A nanobody against a DUF1330 protein, change by change

A surface that mixes charged, polar and oily side chains sets a binder competing demands. Covering hydrocarbon is favorable, but any polar group pulled out of water needs a new partner. The target, a DUF1330 domain-containing protein from a species of Aliiglaciecola, posed this problem at a site spanning helix, loop and strand. All structures and outcomes described here were predicted by a model, and none was checked at the bench.

Target sequence: MRKENKMTQQHPVHVLAQLRIEDKETFMEHYIKPLQRINSRHEVEVVSASFDIDVIEGDAHHNMTAILKFPSRQVFDAWYADDEYQPLIKIRKRLSDPKTASLICINPGMEVQQDAN

Starting nanobody: QVQLVESGGGLVQAGDSLRVSCAGSGFTFRLFSMGWFRQAPGKEREFVASISRRGSTEYADSVRGRFTISRDNAESMMYLQMNSLKPEDTAVYYCAAGNIGPGEFPREELIAYWGQGTQVTVSS

In silico complex, binder last:
């Protein structure tokens, strides 16, 4: 019973990356370009990615934002743990300001219809 | 392993039509923007056409109105229909693929994958 619900309840997850990148050309050449190979192995969808960010409200110190979509949390975990991605993680961290950088996984479910249990 | 394989090139007369194809394998085709470049002897490779994941197309001015790019995600194929061919269209045509965002095809230096090319020769 719960086995069927568990299997049918794999939901997409989204990942938000917010970074401050000063050396844009190095980031594109040494991180973004090779990342495409990692993404191709894991069904990663680049939903949006931009260095052109307008702050509508509040203060933001990042200048690069990307939104990625993964078919499930398990696929995100596999992508993040990919052996060929590990050197790219080091490059991303070296090129970004660690005090403002974030990578967050947005799990499903703010507006889930509640059962009357 | 990602592969892009072009086919359909050949020798034609000015004014003829020709369709070239690109078969993609080793990646989820529908998640990539696809494009065609060409390189004539002694010239730099130049952009010809692109098609986004959602089907939006762009064309170089030199081919607009004569060439049509299309894709078939179910068969993992991209096509370039070339009508009203001219001798200046003579080149090796390359398939290209990238995945850096939903609305744009990558600049040439950011393209992740290239095919081997197919020769198109248009005699006068």
């Amino acid at each position: 019973m719960r086995k069927e619900n568990k299997m049918t309840q794999q939901h997409p997850v989204h990942v938000l990356a917010q970074l401050r990148i000063e050396d844009k050309e190095t980031f594109m050449e040494h991180y973004i370009k090779p990342l495409q190979r990692i993404n191709s192995r894991h069904e990663v969808e680049v939903v949006s990615a931009s260095f052109d960010i307008d702050v509508i409200e509040g203060d933001a110190h990042h200048n690069m934002t990307a939104i990625l979509k993964f078919p499930s949390r398990q696929v995100f975990d596999a992508w993040y743990a990919d052996d060929e991605y590990q050197p790219l993680i080091k490059i991303r961290k070296r090129l970004s300001d660690p005090k403002t950088a974030s990578l967050i996984c947005i799990n499903p479910g703010m507006e889930v219809q509640q059962d009357a249990n | 392993q990602v592969q892009l394989v072009e086919s359909g090139g050949g020798l034609v007369q000015a004014g003829d039509s020709l369709r070239v194809s690109c078969a993609g394998s080793g990646f989820t085709f529908r998640l990539f923007s696809m494009g065609w470049f060409r390189q004539a002897p002694g010239k730099e490779r130049e952009f010809v056409a692109s098609i986004s994941r959602r089907g939006s197309t762009e064309y170089a001015d030199s081919v607009r109105g004569r060439f049509t790019i299309s894709r078939d995600n179910a068969e993992s194929m991209m096509y370039l229909q070339m009508n009203s061919l001219k001798p200046e269209d003579t080149a090796v045509y390359y398939c290209a693929a990238g995945n850096i965002g939903p609305g744009e095809f990558p600049r040439e230096e950011l393209i992740a994958y290239w095919g081997q090319g197919t020769q198109v020769t248009v005699s006068s």

Residues are numbered sequentially along each chain, without an antibody numbering scheme. Each mutant was made from, and compared with, the working design, the best nanobody up to that point. The changes fell in its binding loops, CDR1, CDR2 and CDR3.

The first mutant combined p.Gly101Leu and p.Leu110Gln in CDR3. Gly101 had grazed target Val46, while Leu110 had rested on target Met28 and hydrogen bonded through its backbone to target Gln36. The pair was predicted to bind worse and was dropped. The model could not place it reliably, so there were no new contacts to read. Crowding at 101 or a polar amide against methionine may have been responsible.

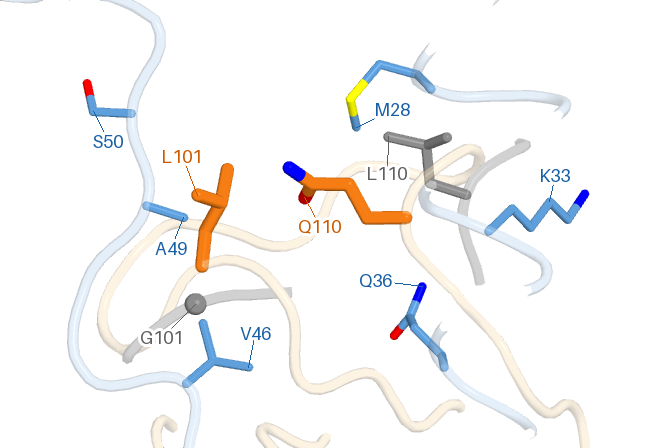
Binder changes p.Gly101Leu and p.Leu110Gln near target Met28, Gln36 and Val46, with old side chains gray, new ones orange and target residues blue. Only one of the repeated predictions is pictured each time, with dashes for its possible hydrogen bonds; a bond that most other predictions lack is treated as absent in the text.

Next came p.Asn99Phe, at a CDR3 residue whose backbone had hydrogen bonded to target Gln36. Computed binding went down sharply, and no dependable arrangement of the complex emerged. Phenylalanine has the same backbone groups, so the likelier trouble was fitting a rigid ring into a largely polar spot.

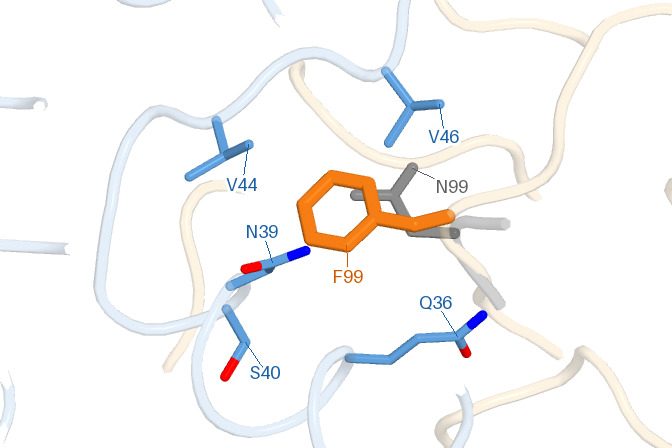
Binder change p.Asn99Phe among target Gln36, Asn39, Ser40 and Val46.

In CDR1, p.Phe32Lys replaced a ring that had lain against target Ser40. By the model, this mutant was far less likely to bind. Its position on the target was uncertain, but a flexible, charged chain was plausibly a poor substitute for a flat packing surface.

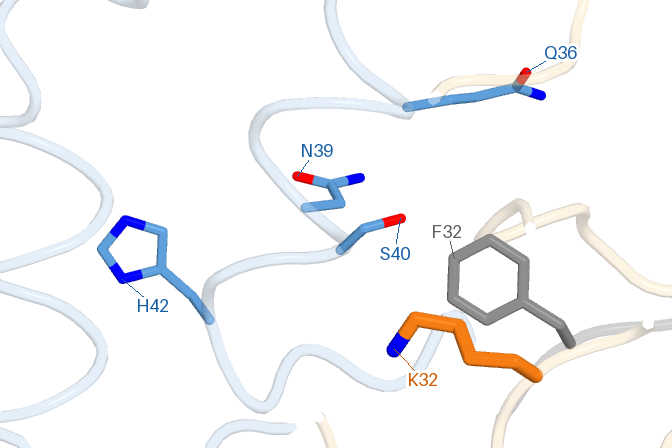
Binder change p.Phe32Lys beside target Gln36, Asn39 and Ser40.

The change p.Ile100Glu altered a CDR3 side chain that had packed against target Ile32 and Gln36. The result was far inferior by the score, leaving the starting nanobody as the working design. No trustworthy complex was obtained. A carboxylate is costly to strip of water, and a partly oily patch probably offered little in return.

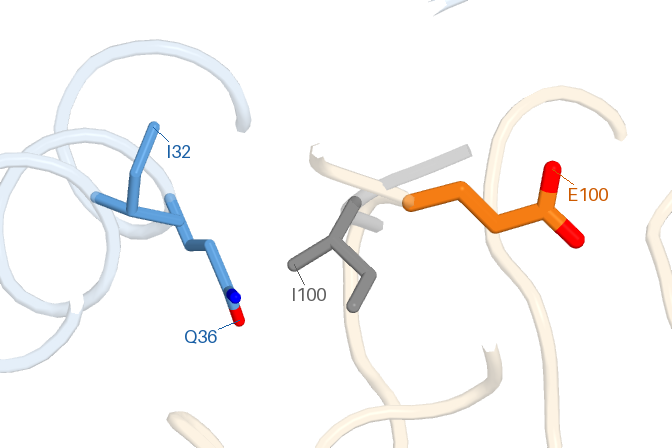
Binder change p.Ile100Glu next to target Ile32 and Gln36.

Another mutant joined p.Arg53Asn in CDR2 with p.Pro102Gly in CDR3. Arg53 had formed a salt bridge with target Glu45 and a hydrogen bond to the backbone of target Val46, and Pro102 had leaned on target Val47 and Ser48. This mutant was predicted to bind better and became the working design. Yet Asn53 only brushed target Glu45, and Gly102 hardly reached the target strand from Val46 to Ser48. These thinner contacts did not explain the gain, and this comparison could not assign it to either change.

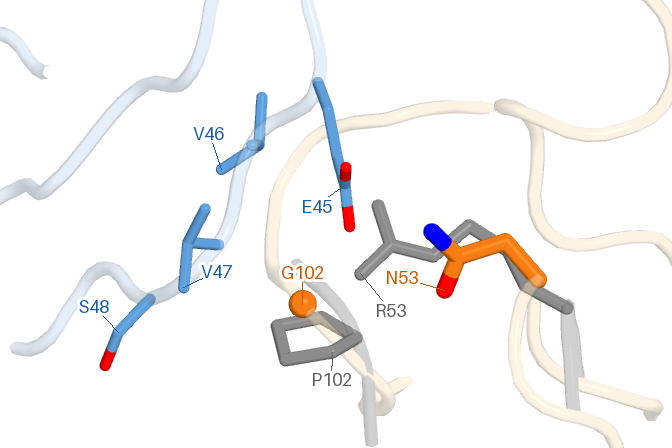
Binder changes p.Arg53Asn and p.Pro102Gly along target Glu45 to Ser48.

That glycine, skimming the strand, then underwent p.Gly102Trp. Computed binding went down, so glycine stayed. The tryptophan did reach a broad patch of the target comprising Met28, Ile32, Ala49, Ser50, Phe51 and Met64. Getting there may have strained the loop or shifted the nanobody, which would explain why more contact brought no benefit.

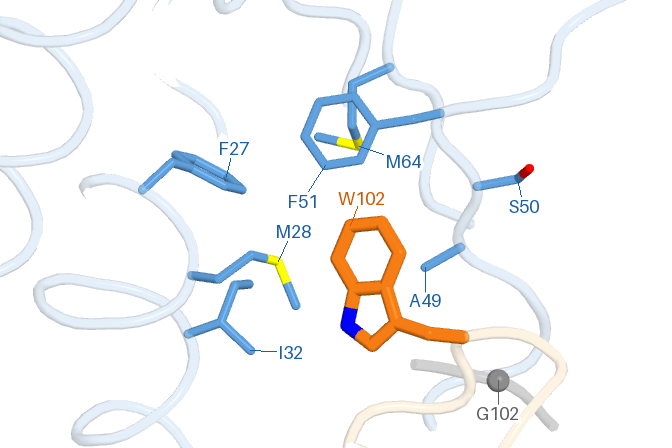
Binder change p.Gly102Trp near target Met28, Ile32, Phe51 and Met64, with the previous binder overlaid on the new pose.

The next mutant paired p.Phe32Trp with p.Glu104Trp. Phe32 had sat against target Ser40, whereas Glu104 in CDR3 had made no lasting contact. The model judged the pair more likely to bind, and both changes were carried forward. Trp32 covered target Gln36 as well as Ser40, and Trp104 settled onto target Met28 and Phe51. Binder Asn99 also gained packing against target Gln36, while binder Ile100 lost touch with target Ile32. Methionine and phenylalanine are good partners for an indole ring, and position 104 perhaps reached them more comfortably than 102 had. The share owed to each tryptophan remained unknown.

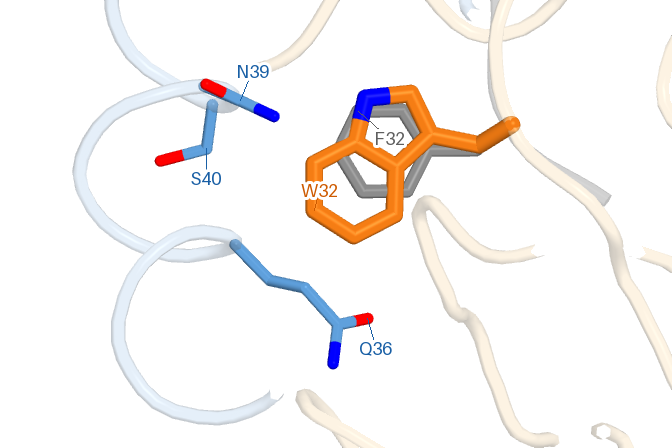
Binder change p.Phe32Trp beside target Gln36, Asn39 and Ser40.

With p.Ile100Val, a side chain now resting only on target Gln36 was shortened by one carbon. The score hardly moved, and isoleucine was retained. Valine kept that contact, and binder Trp104 additionally met target Ser50. A compact, branched hydrocarbon seemed sufficient where glutamate had fared badly.

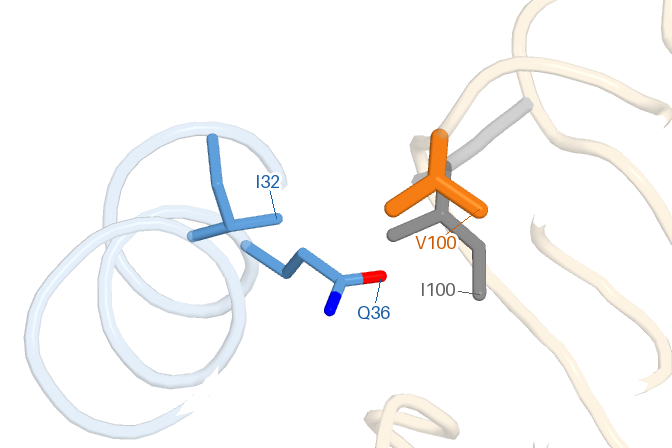
Binder change p.Ile100Val next to target Ile32 and Gln36.

The change p.Gly26Ser added a small side chain to a CDR1 residue in faint contact with target Ser40. Predicted binding was about the same, so the working design stood. Serine found no steady partner, as might be expected at the rim of an interface.

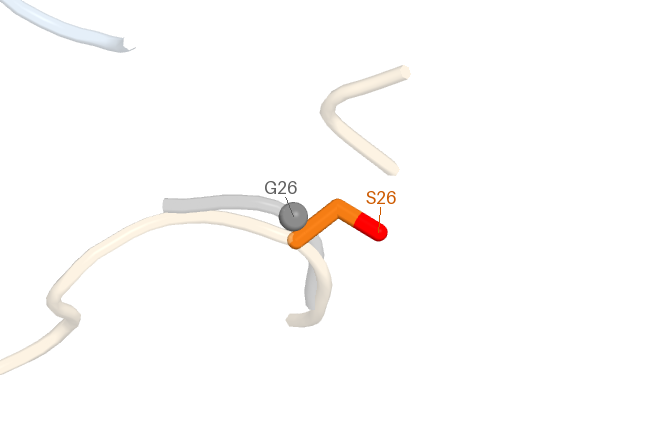
Binder change p.Gly26Ser, with no target residue near enough to be drawn.

Then p.Gly102Pro restored the original residue where glycine, by this stage, had no persistent target contact. This mutant was superior by the score and became the working design. Proline made no steady contact either, but binder Asn53 gained a hydrogen bond to target Glu45. Because proline restricts the backbone, it may have held CDR3 in a useful shape that neither glycine nor tryptophan enforced. The result also suggested that the earlier paired gain came from p.Arg53Asn, although the surrounding sequence had since changed.

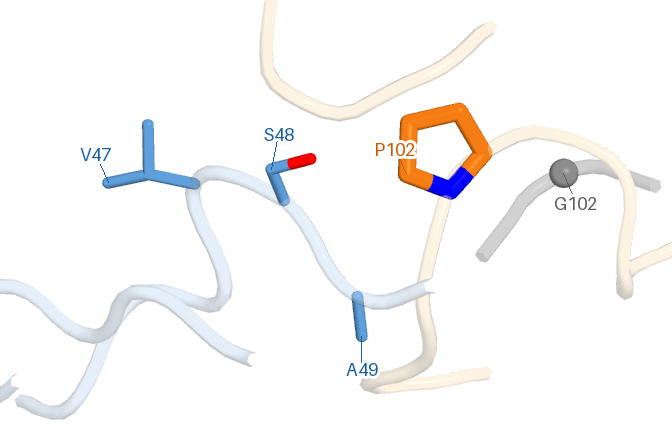
Binder change p.Gly102Pro near target Val47, Ser48 and Ala49.

A further mutant carried p.Trp32Tyr and p.Leu110Asp. Trp32 had covered target Gln36 and Ser40, and Leu110 had touched target Met28 while its backbone bonded to Gln36. The model predicted much worse binding, and neither change was kept. Tyr32 merely grazed target Gln36, Asn39 and Ser40, whereas Asp110 preserved the leucine's contacts. Binder Asn99 gained a hydrogen bond to the backbone of target Val44, but binder Thr28 let go of target Glu43, and binder Asn53 lost its bond to target Glu45. The smaller ring, a charge pressed against methionine, or both could have caused the fall.

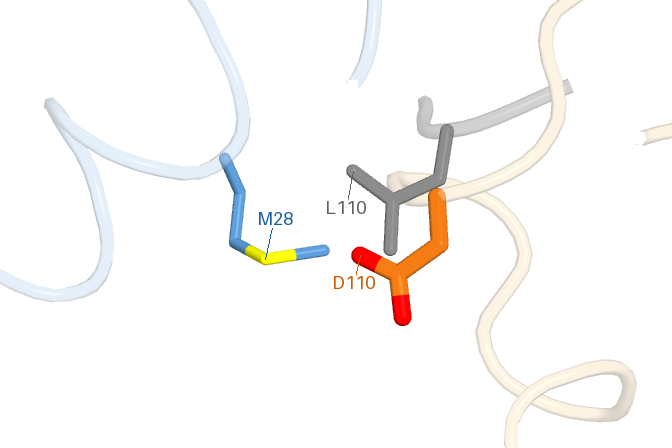
Binder change p.Leu110Asp beside target Met28.

The changes p.Asn53Gln and p.Glu109Asp lengthened an amide and shortened an acid. Asn53 had hydrogen bonded to target Glu45 and the Val46 backbone. Glu109, in CDR3, had bonded through its backbone to target Lys33 while lying near the like charge of target Glu25. Computed binding stayed roughly level, and the pair was not adopted. All those interactions persisted, Gln53 added packing against Glu45, and binder Trp104 gained a hydrogen bond to the backbone of target Ala49. With the functional groups preserved, length apparently mattered little.

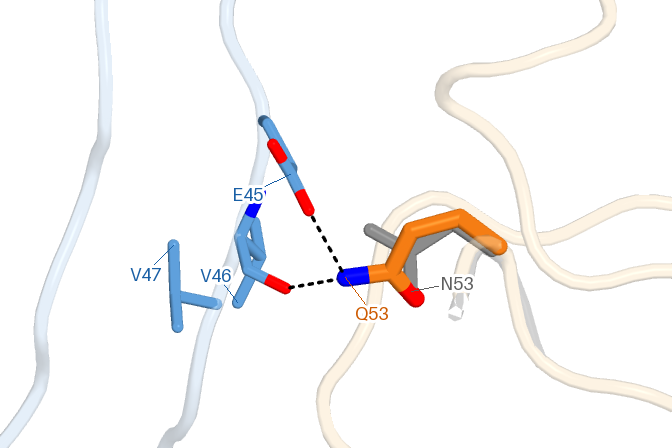
Binder change p.Asn53Gln along target Glu45, Val46 and Val47.

In another pairing, p.Phe27Leu in CDR1 accompanied p.Arg107Tyr in CDR3. Phe27 had scarcely met target Ser40, and Arg107 had formed a salt bridge with target Glu25. The mutant was far less likely to bind, by the model, and was set aside. Neither new residue held a contact. Binder Trp104 gained a bond to the backbone of target Ala49, but binder Thr28 parted from target Glu43, and binder Asn53 no longer bonded to target Glu45. The missing salt bridge was a plausible cause, though Phe27 may also have supported the shape of CDR1.

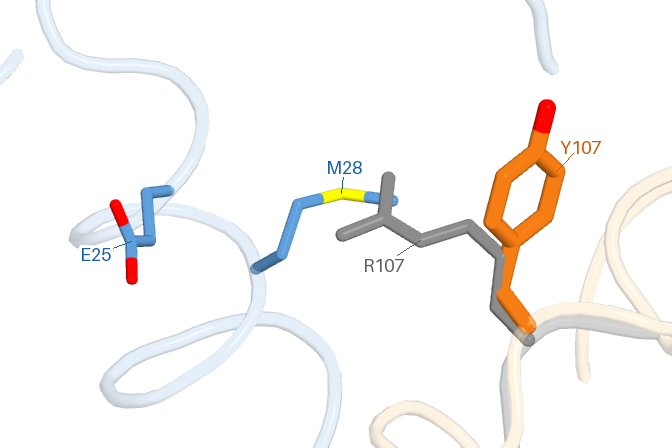
Binder change p.Arg107Tyr near target Glu25 and Met28.

The change p.Ile100Phe put a ring where isoleucine had lain against target Gln36. It proved inferior by the score, so isoleucine remained. Phe100 reached target Ile32 as well as Gln36, but the hydrogen bond from binder Asn53 to target Glu45 disappeared. Taken with the valine and glutamate results, this pointed to a position suited to nonpolar side chains of modest size.

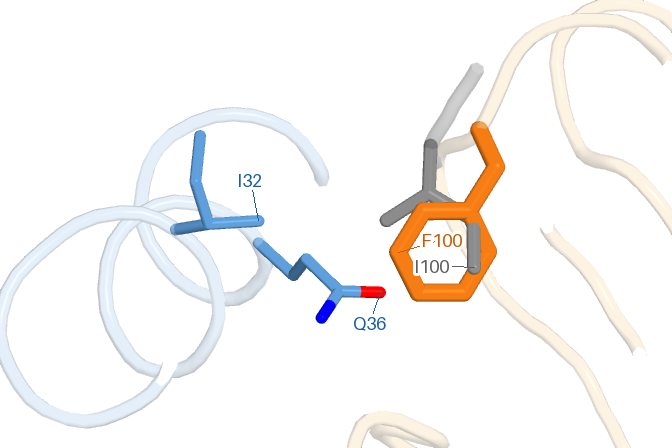
Binder change p.Ile100Phe next to target Ile32 and Gln36.

The changes p.Asn99Met and p.Leu110Phe were made together. Asn99 had packed against and hydrogen bonded to target Gln36 and Asn39, and Leu110 still had its contacts with target Met28 and Gln36. Predicted binding was essentially unchanged, and the working design was kept. Both backbone bonds to Gln36 survived. Met99 lay against target Asn39 and Val46, Phe110 against target Met28 and Glu29, and binder Tyr113 gained packing with target Arg37. However, binder Asn53 lost its hydrogen bonds to the target strand, and binder Ile100 came away from Gln36. Gains and losses may have cancelled, with flexible methionine fitting at 99 where phenylalanine apparently had not.

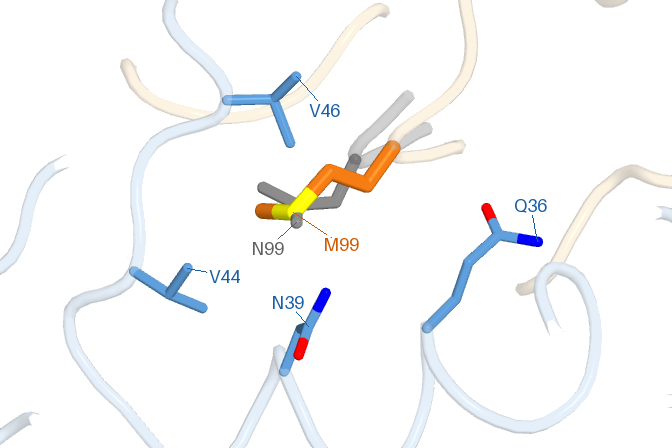
Binder change p.Asn99Met among target Gln36, Asn39, Val44 and Val46.

The best design overall therefore carried p.Phe32Trp, p.Arg53Asn and p.Glu104Trp, with proline back at 102. It was predicted to bind far better than the starting nanobody, and its interface was modelled with confidence.

Final nanobody: QVQLVESGGGLVQAGDSLRVSCAGSGFTFRLWSMGWFRQAPGKEREFVASISNRGSTEYADSVRGRFTISRDNAESMMYLQMNSLKPEDTAVYYCAAGNIGPGWFPREELIAYWGQGTQVTVSS

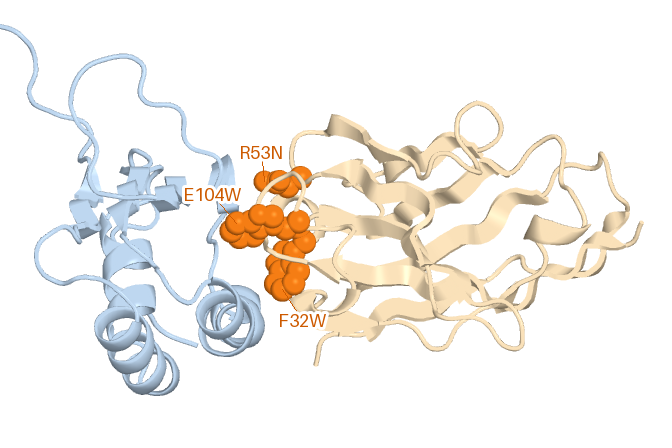
The whole final complex, with the target pale blue, the binder pale orange and side chains that differ from the start as orange spheres.

The predictions favored a binder that matched each part of this mixed surface. Along the target helix, that meant binder Trp32 over Gln36 and Ser40, isoleucine or valine at 100, and backbone hydrogen bonds from 99 and 110 to Gln36. At the target's oily patch, it meant binder Trp104 over Met28, Ile32 and Phe51, with a nonpolar residue at 110, although the two tryptophans were only introduced together. The target's acids took polar or positive partners: binder Thr28 and Arg30 at Glu43, an amide at 53 and Arg54 at Glu45, and Arg107 at Glu25. Proline was preferred at binder position 102, probably for loop shape.

The predictions disfavored lysine at binder position 32, glutamate at 100, and bulky rings at 99, 100 or 102, even where a ring added contacts. Polar or acidic residues at 110 and removal of Arg107 also looked best avoided, though that evidence came only from paired changes.